# Designing a minibinder against a DUF1801 protein

The surface this binder covers, on a DUF1801 domain-containing protein from Pseudomonadota, is built from strands, loops and a little helix. It offers a tryptophan, a histidine and several charged side chains, most of them positive.

Target sequence: MRSKLLSLRELIYRTAAETDGVGGLEETLKWGEPAYLTTNKSGSTIRLGWKKSAPSQCALYFHCQTNLIETFRTLFPNEFKFEGNRAIVFEEVAPLPMDSLAFCIAAALTYHHNKAVSRKVC

Starting binder, a helical protein of 68 residues: SALARFYRRFLRAGKPREGLREWPKMEAIFVRILEAGQISEEGFDLMDEMDVVEEELKDALAAQEAAQ

Predicted structure:
């Protein structure tokens, strides 16, 4: 599980670096789990969790008020296991769908920026 | 929530440092419930609310330190 969590962490940082407008990330602990915040406030927080009660699983958590999980469920109905309106869940032994996952991470990291930009077009 | 209102009292009293000093005790309770797999949807909603409250306390502390 440690290597899967490290792979997810690395993808979060790589996606931030490759996505315009995100800038730097702050890594901190929230609820005992690593959390990734954009220092320029361009996005919403991503939390990375290991499910101790289901130790073969880990998850990325997204703020439910963003409604991002509903969007991801529509775009990637067969690529991810979703839990409620807040989580993408991963099995330890399953490969990560890196490109689709990078899209989801980028969407979270630019969530607030994208809302502001889309208002300007109208 | 009653928990959010408790911590926001530190904010209104101009005591964000004291609120953040108390924060780990409350957080440890949620960590135990999460580790046991017993957190409900209401519990996750409360955690989301409390994330906002924590940011408010941190912002207030940073503003006080900048004014020193």
């Amino acid at each position: 599980m440690r290597s899967k969590l490290l792979s997810l962490r690395e993808l979060i940082y790589r996606t931030a670096a490759e996505t315009d407008g995100v800038g730097g990330l702050e890594e901190t602990l929230k609820w005992g789990e690593p959390a990734y915040l954009t220092t320029n406030k361009s996005g919403s927080t991503i939390r990375l969790g290991w499910k101790k009660s289901a130790p073969s699983q880990c998850a990325l958590y997204f703020h439910c008020q963003t409604n991002l999980i509903e969007t991801f469920r529509t775009l990637f109905p067969n690529e991810f296991k979703f839990e409620g309106n807040r989580a993408i869940v991963f099995e330890e032994v399953a490969p990560l769908p890196m490109d689709s996952l990078a899209f989801c991470i980028a969407a979270a990291l630019t969530y607030h920026h994208n809302k502001a930009v889309s208002r300007k077009v109208c | 929530s009653a928990l959010a209102r408790f911590y926001r009292r530190f904010l209104r009293a101009g005591k964000p440092r004291e609120g953040l000093r108390e924060w780990p005790k409350m957080e440890a309770i949620f960590v135990r419930i999460l580790e046991a797999g017993q957190i409900s949807e209401e519990g996750f909603d409360l955690m989301d609310e409390m994330d906002v409250v924590e940011e408010e306390l941190k912002d207030a502390l940073a503003a006080q330190e900048a004014a020193q």

All structures and effects on binding here are computed, not measured. Each round mutates the best design so far, the incumbent, and only an improvement replaces it.

1. We begin with F30V in the binder's helix 2 and M47Y in its helix 3. The starting design cannot be placed reliably on the target, so neither old residue has known contacts. If the binder carried both mutations, would its predicted binding get stronger? No, it would weaken instead. The variant cannot be placed either, which leaves the loss unexplained.

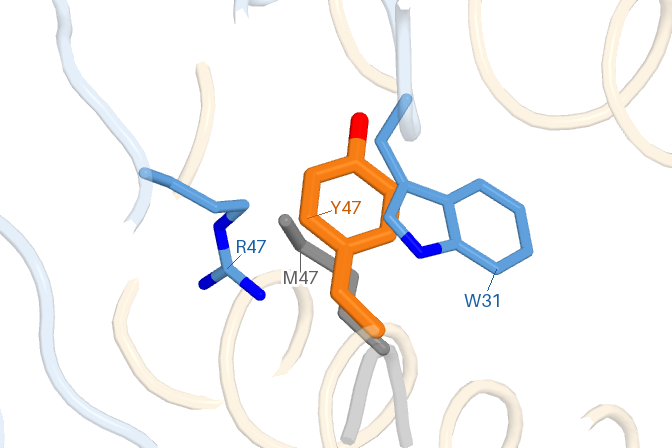
Binder M47Y near target W31 and R47, with the old side chain gray, the new one orange and target residues blue. Only one of the repeated predictions is pictured each time, with dashes for its possible hydrogen bonds; only those that persist from model to model count as bonds in the text.

2. Still without contacts to guide us, what do D45E and D59M, both in helix 3, do to the modelled strength of the complex? Nothing notable. One acid lengthens and another turns hydrophobic, but the binder's position remains uncertain and we keep the starting design.

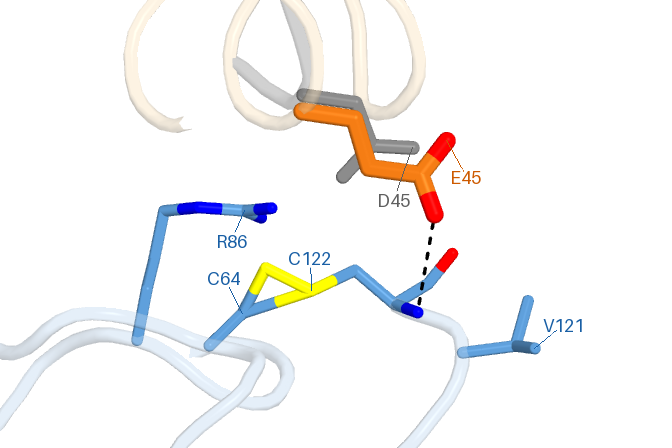
Binder D45E with target C64, R86, V121 and C122.

3. True or false: V31M in helix 2 and E55Q in helix 3, again replacing residues with no known partners, would cost the binder some predicted binding? True, binding is lost. No dependable structure emerges to tell us why.

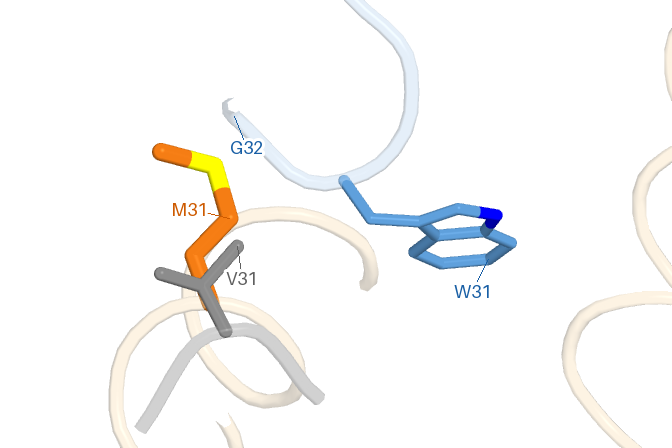
Binder V31M with target W31 and G32.

4. Would L34R in helix 2 and E41D in helix 3 leave this unplaced binder binding any differently? Yes, more strongly, by prediction, and now it has a definite position. Binder R34 hydrogen-bonds to the backbone of target W31 and lies against E33 in a salt bridge, though close to the target's like-charged R47. Binder D41 meets target R86 through a salt bridge and a backbone hydrogen bond. A charge pair on each helix plausibly anchors the binder, but we cannot divide the credit. Both mutations enter the incumbent.

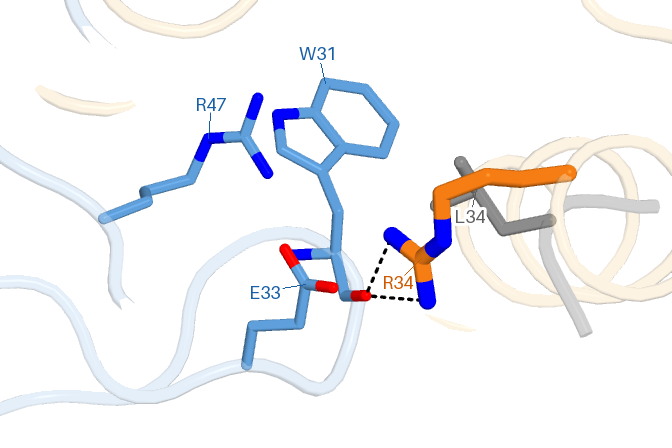
Binder L34R with target W31, E33 and R47.

5. Binder D48, in helix 3, rests against target H63 and hydrogen-bonds to the backbone of C64. With D48H, would predicted binding get stronger? No, it would weaken sharply, and the placement becomes unreliable. A small carboxylate probably fits against that backbone in a way a histidine ring cannot.

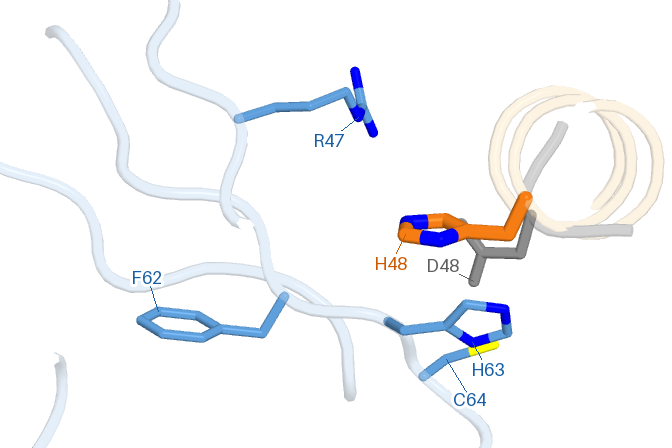
Binder D48H with target R47, F62, H63 and C64.

6. On the same helix, binder F44 leans on target R86, and binder M47 on target W31. What do F44D and M47F do to the computed strength of the complex? They weaken it, leaving no trustworthy contacts. Aspartate might pair with arginine, but it gives up a broad packing face, while a rigid ring may fit the tryptophan less well than methionine. Either could be responsible.

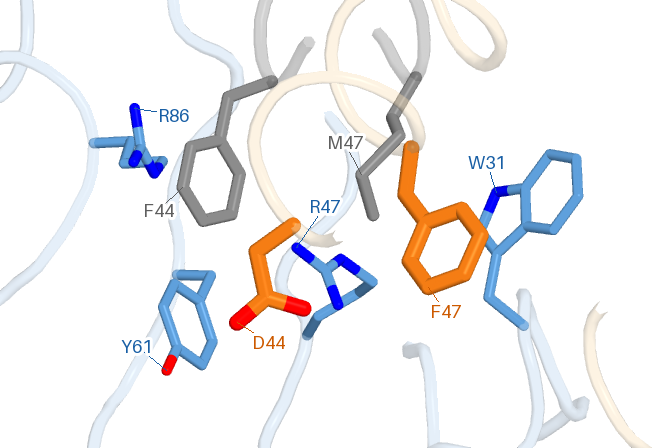
Binder M47F and F44D with target W31, R47, Y61 and R86.

7. True or false: D41Q, replacing the aspartate paired with target R86, would cost some predicted binding? True, and the binder's position is no longer clear. Glutamine can hydrogen-bond but has no charge, so the salt bridge probably matters. Length may matter too, since the starting design has a longer acid here and cannot be placed.

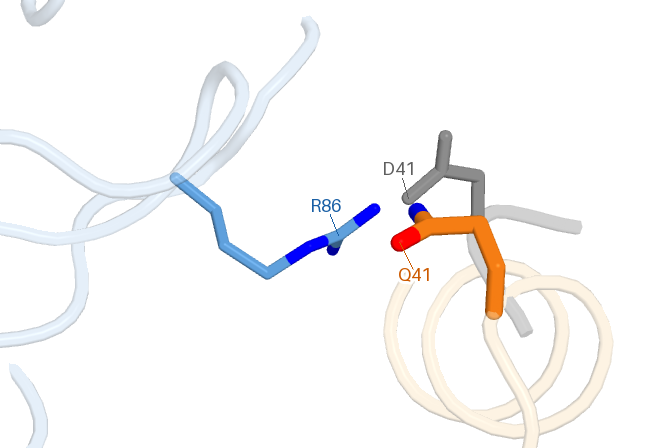
Binder D41Q with target R86.

8. Binder E27, in helix 2, touches target W31 and hydrogen-bonds to its backbone. Binder E35 pairs with target K52, and binder E55 pairs with target K30 while resting on L37. Would E27N, E35R and E55F leave the design binding any differently from the incumbent? Yes, it is expected to bind far more weakly, with no settled arrangement. Removing three acids beside a positive surface, and setting arginine opposite lysine, likely spoils the charge match, though each mutation's share is unknown.

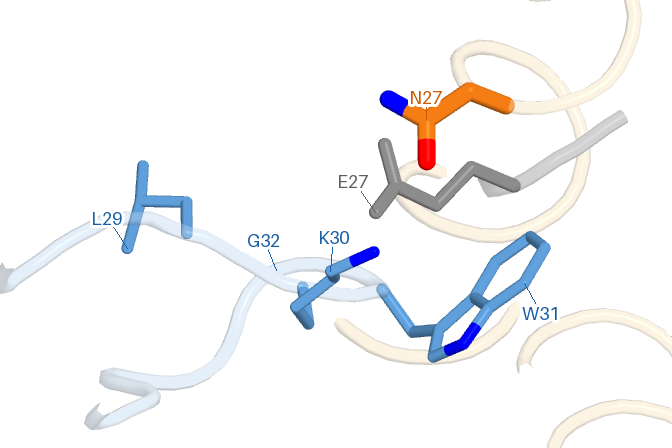
Binder E27N with target L29, K30, W31 and G32.

9. Binder R34 engages target W31 and E33, binder D45 forms a salt bridge with target R86, and binder D51, in helix 3, hydrogen-bonds to target W31 and H63. If the binder carried R34L, D45Q and D51E, would modelled binding get stronger? No, it would weaken greatly, and the binder cannot be positioned with confidence. Two salt-bridging charges disappear, and the longer glutamate may overshoot its partners. We cannot separate these effects.

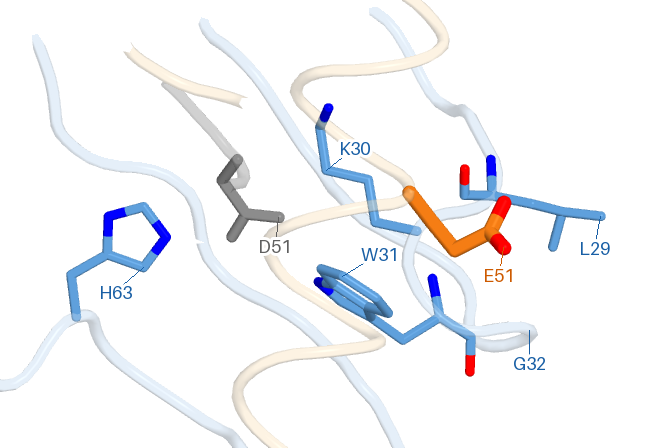
Binder D51E, overlaid on the earlier design's pose, with target L29, K30, W31, G32 and H63.

10. Binder V31 sits against target W31, and binder D48 against target H63 and the C64 backbone. What do V31Y and D48L do to the predicted strength of the complex? They weaken it severely, and no reliable contacts remain. Leucine's side chain cannot hydrogen-bond, which fits the preference for aspartate in round 5, but tyrosine may also crowd the tryptophan.

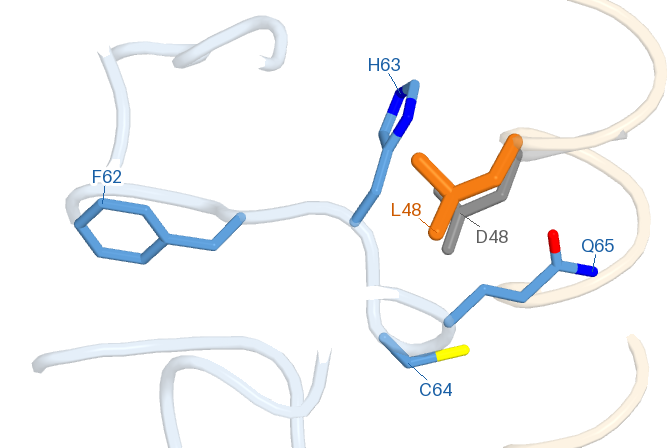
Binder D48L, overlaid on the earlier design's pose, with target F62, H63, C64 and Q65.

11. True or false: E27L, at the glutamate that touches target W31 and bonds to its backbone, would cost some computed binding? True, binding is lost, along with a clear placement. Leucine seems a natural neighbor for tryptophan, but the hydrogen bond or the charge is apparently worth more here.

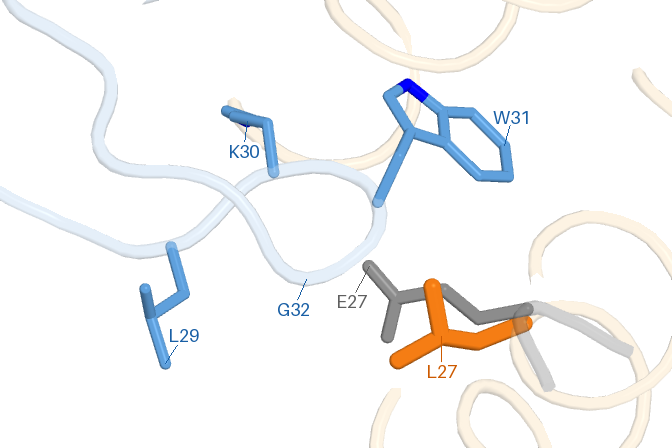
Binder E27L with target L29, K30, W31 and G32.

12. Binder I39 lies in the loop between helices 2 and 3 and makes no lasting contact with the target. Would I39L leave the design binding any differently? Yes, more strongly in the prediction, so it joins the incumbent. Leucine has no consistent target partner either, so contacts do not explain the gain. Perhaps it helps the loop position the helices.

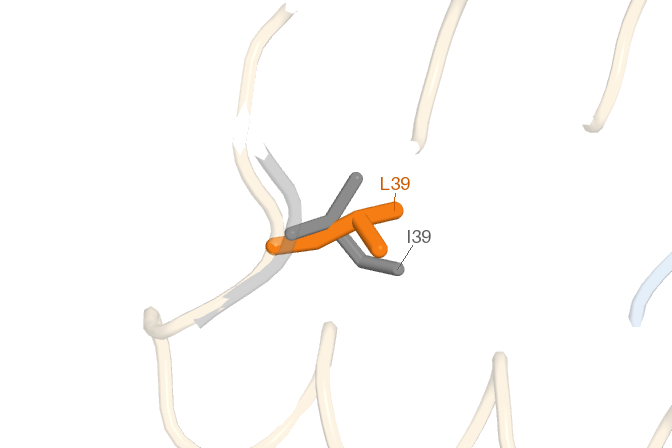
Binder I39L, with no target residue near enough to draw.

13. Binder F30 lies against target W31, binder E35 pairs with target K52, and binder K58, in helix 3, sits near the like-charged target K30. With F30N, E35D and K58I, would predicted binding get stronger? Yes, and all three are carried forward. N30 and D35 keep their predecessors' contacts, while I58 only grazes K30. Elsewhere, binder D51 gains a salt bridge with target R47, and binder E55 settles against target L37 again. Relief of the repulsion between lysines is a plausible cause, but it is not isolated.

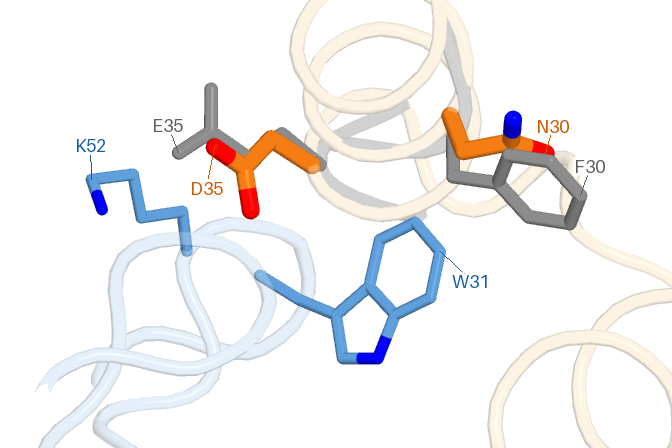
Binder E35D and F30N with target W31 and K52.

14. Binder D35 now rests against target K52 in a salt bridge. What does the reversal D35E do to the modelled strength of the complex? It weakens it greatly and leaves the placement uncertain. The charge is unchanged, so the shorter side chain seems to suit this incumbent. Glutamate makes the same bridge in earlier designs, however, so the size of the penalty may depend on the other mutations.

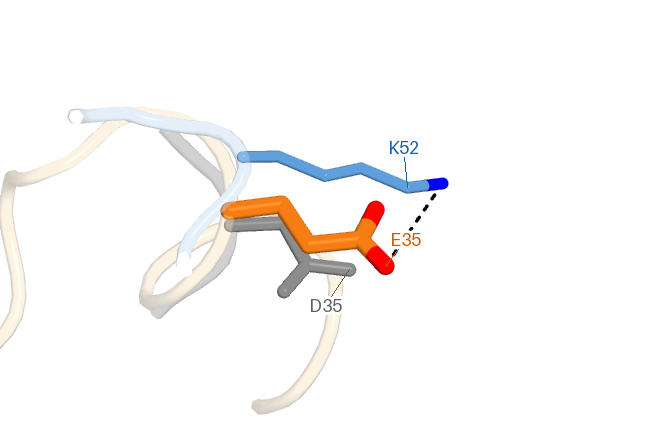
Binder D35E with target K52.

15. Binder N30 touches target W31, while binder D45 now merely brushes target C64. True or false: N30F with D45A would cost some predicted binding? False; the design gains binding and becomes the incumbent. F30 lies against W31, A45 still skims C64, and the bridge from binder D51 to target R47 disappears. An aromatic ring may cover the tryptophan better, and alanine favors a helix, so either mutation could help.

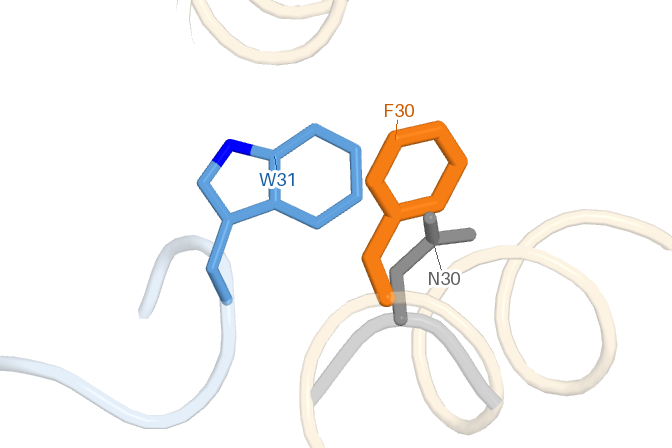
Binder N30F with target W31.

16. Binder D35 still pairs with target K52, and binder F44 leans on target R86. Would D35E and F44M leave the design binding any differently? Yes, far more weakly by prediction, and the binder shifts. E35 keeps the bridge to K52, but M44 scarcely reaches target E83 and R86. Binder D48 leaves target H63 and C64 to pair with R86, which loses its bridge to binder D41, while binder V52 meets target Q65. Both the longer acid and the missing ring may contribute to the slip.

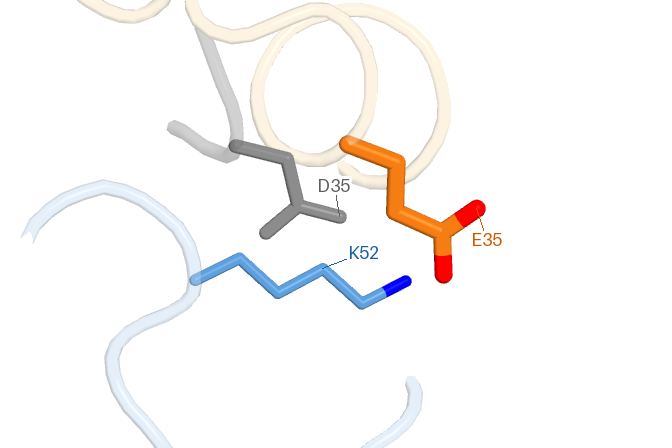
Binder D35E beside target K52.

The best design is the incumbent from round 15. It carries L34R, E35D, I39L, E41D, D45A and K58I, has a confidently modelled interface, and is predicted to bind far better than the start.

Final sequence: SALARFYRRFLRAGKPREGLREWPKMEAIFVRIRDAGQLSDEGFALMDEMDVVEEELIDALAAQEAAQ

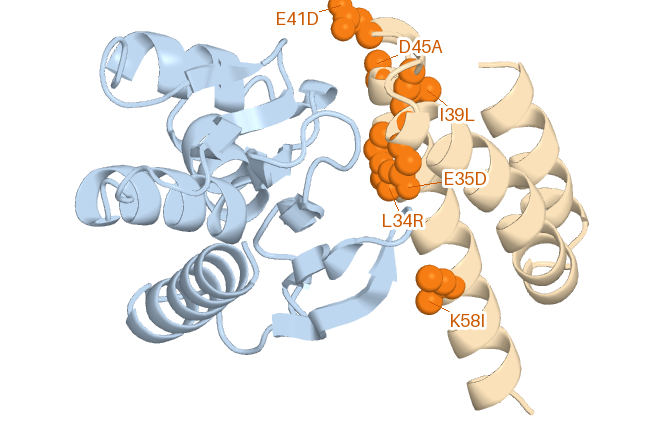
The final complex, with the target pale blue, the binder pale orange and side chains that differ from the start as orange spheres.

What, then, does this target want? The predictions favor surrounding its W31 with hydrophobic side chains, here binder M26, F30, V31, M47 and M50, while binder E27, R34 and D51 supply hydrogen bonds. They favor acids opposite its positive residues: binder D35 at K52, D41 at R86, E54 and E55 at K30, and D59 at K41. Binder R34 answers target E33, the ring of binder F44 covers target R86, and binder D48 fits against target H63 and the C64 backbone. Several of these roles rest on the modelled structure or on combined mutations. The preferences shown by single mutations are for glutamate at binder position 27, short acids at 35, 41 and 48, and leucine in the loop at 39.

The predictions argue against trading hydrogen-bonding acids for hydrophobic side chains or lengthening the acid at 35. Less certainly, they also discourage removing the ring at 44 and placing positive charges opposite the target's lysines.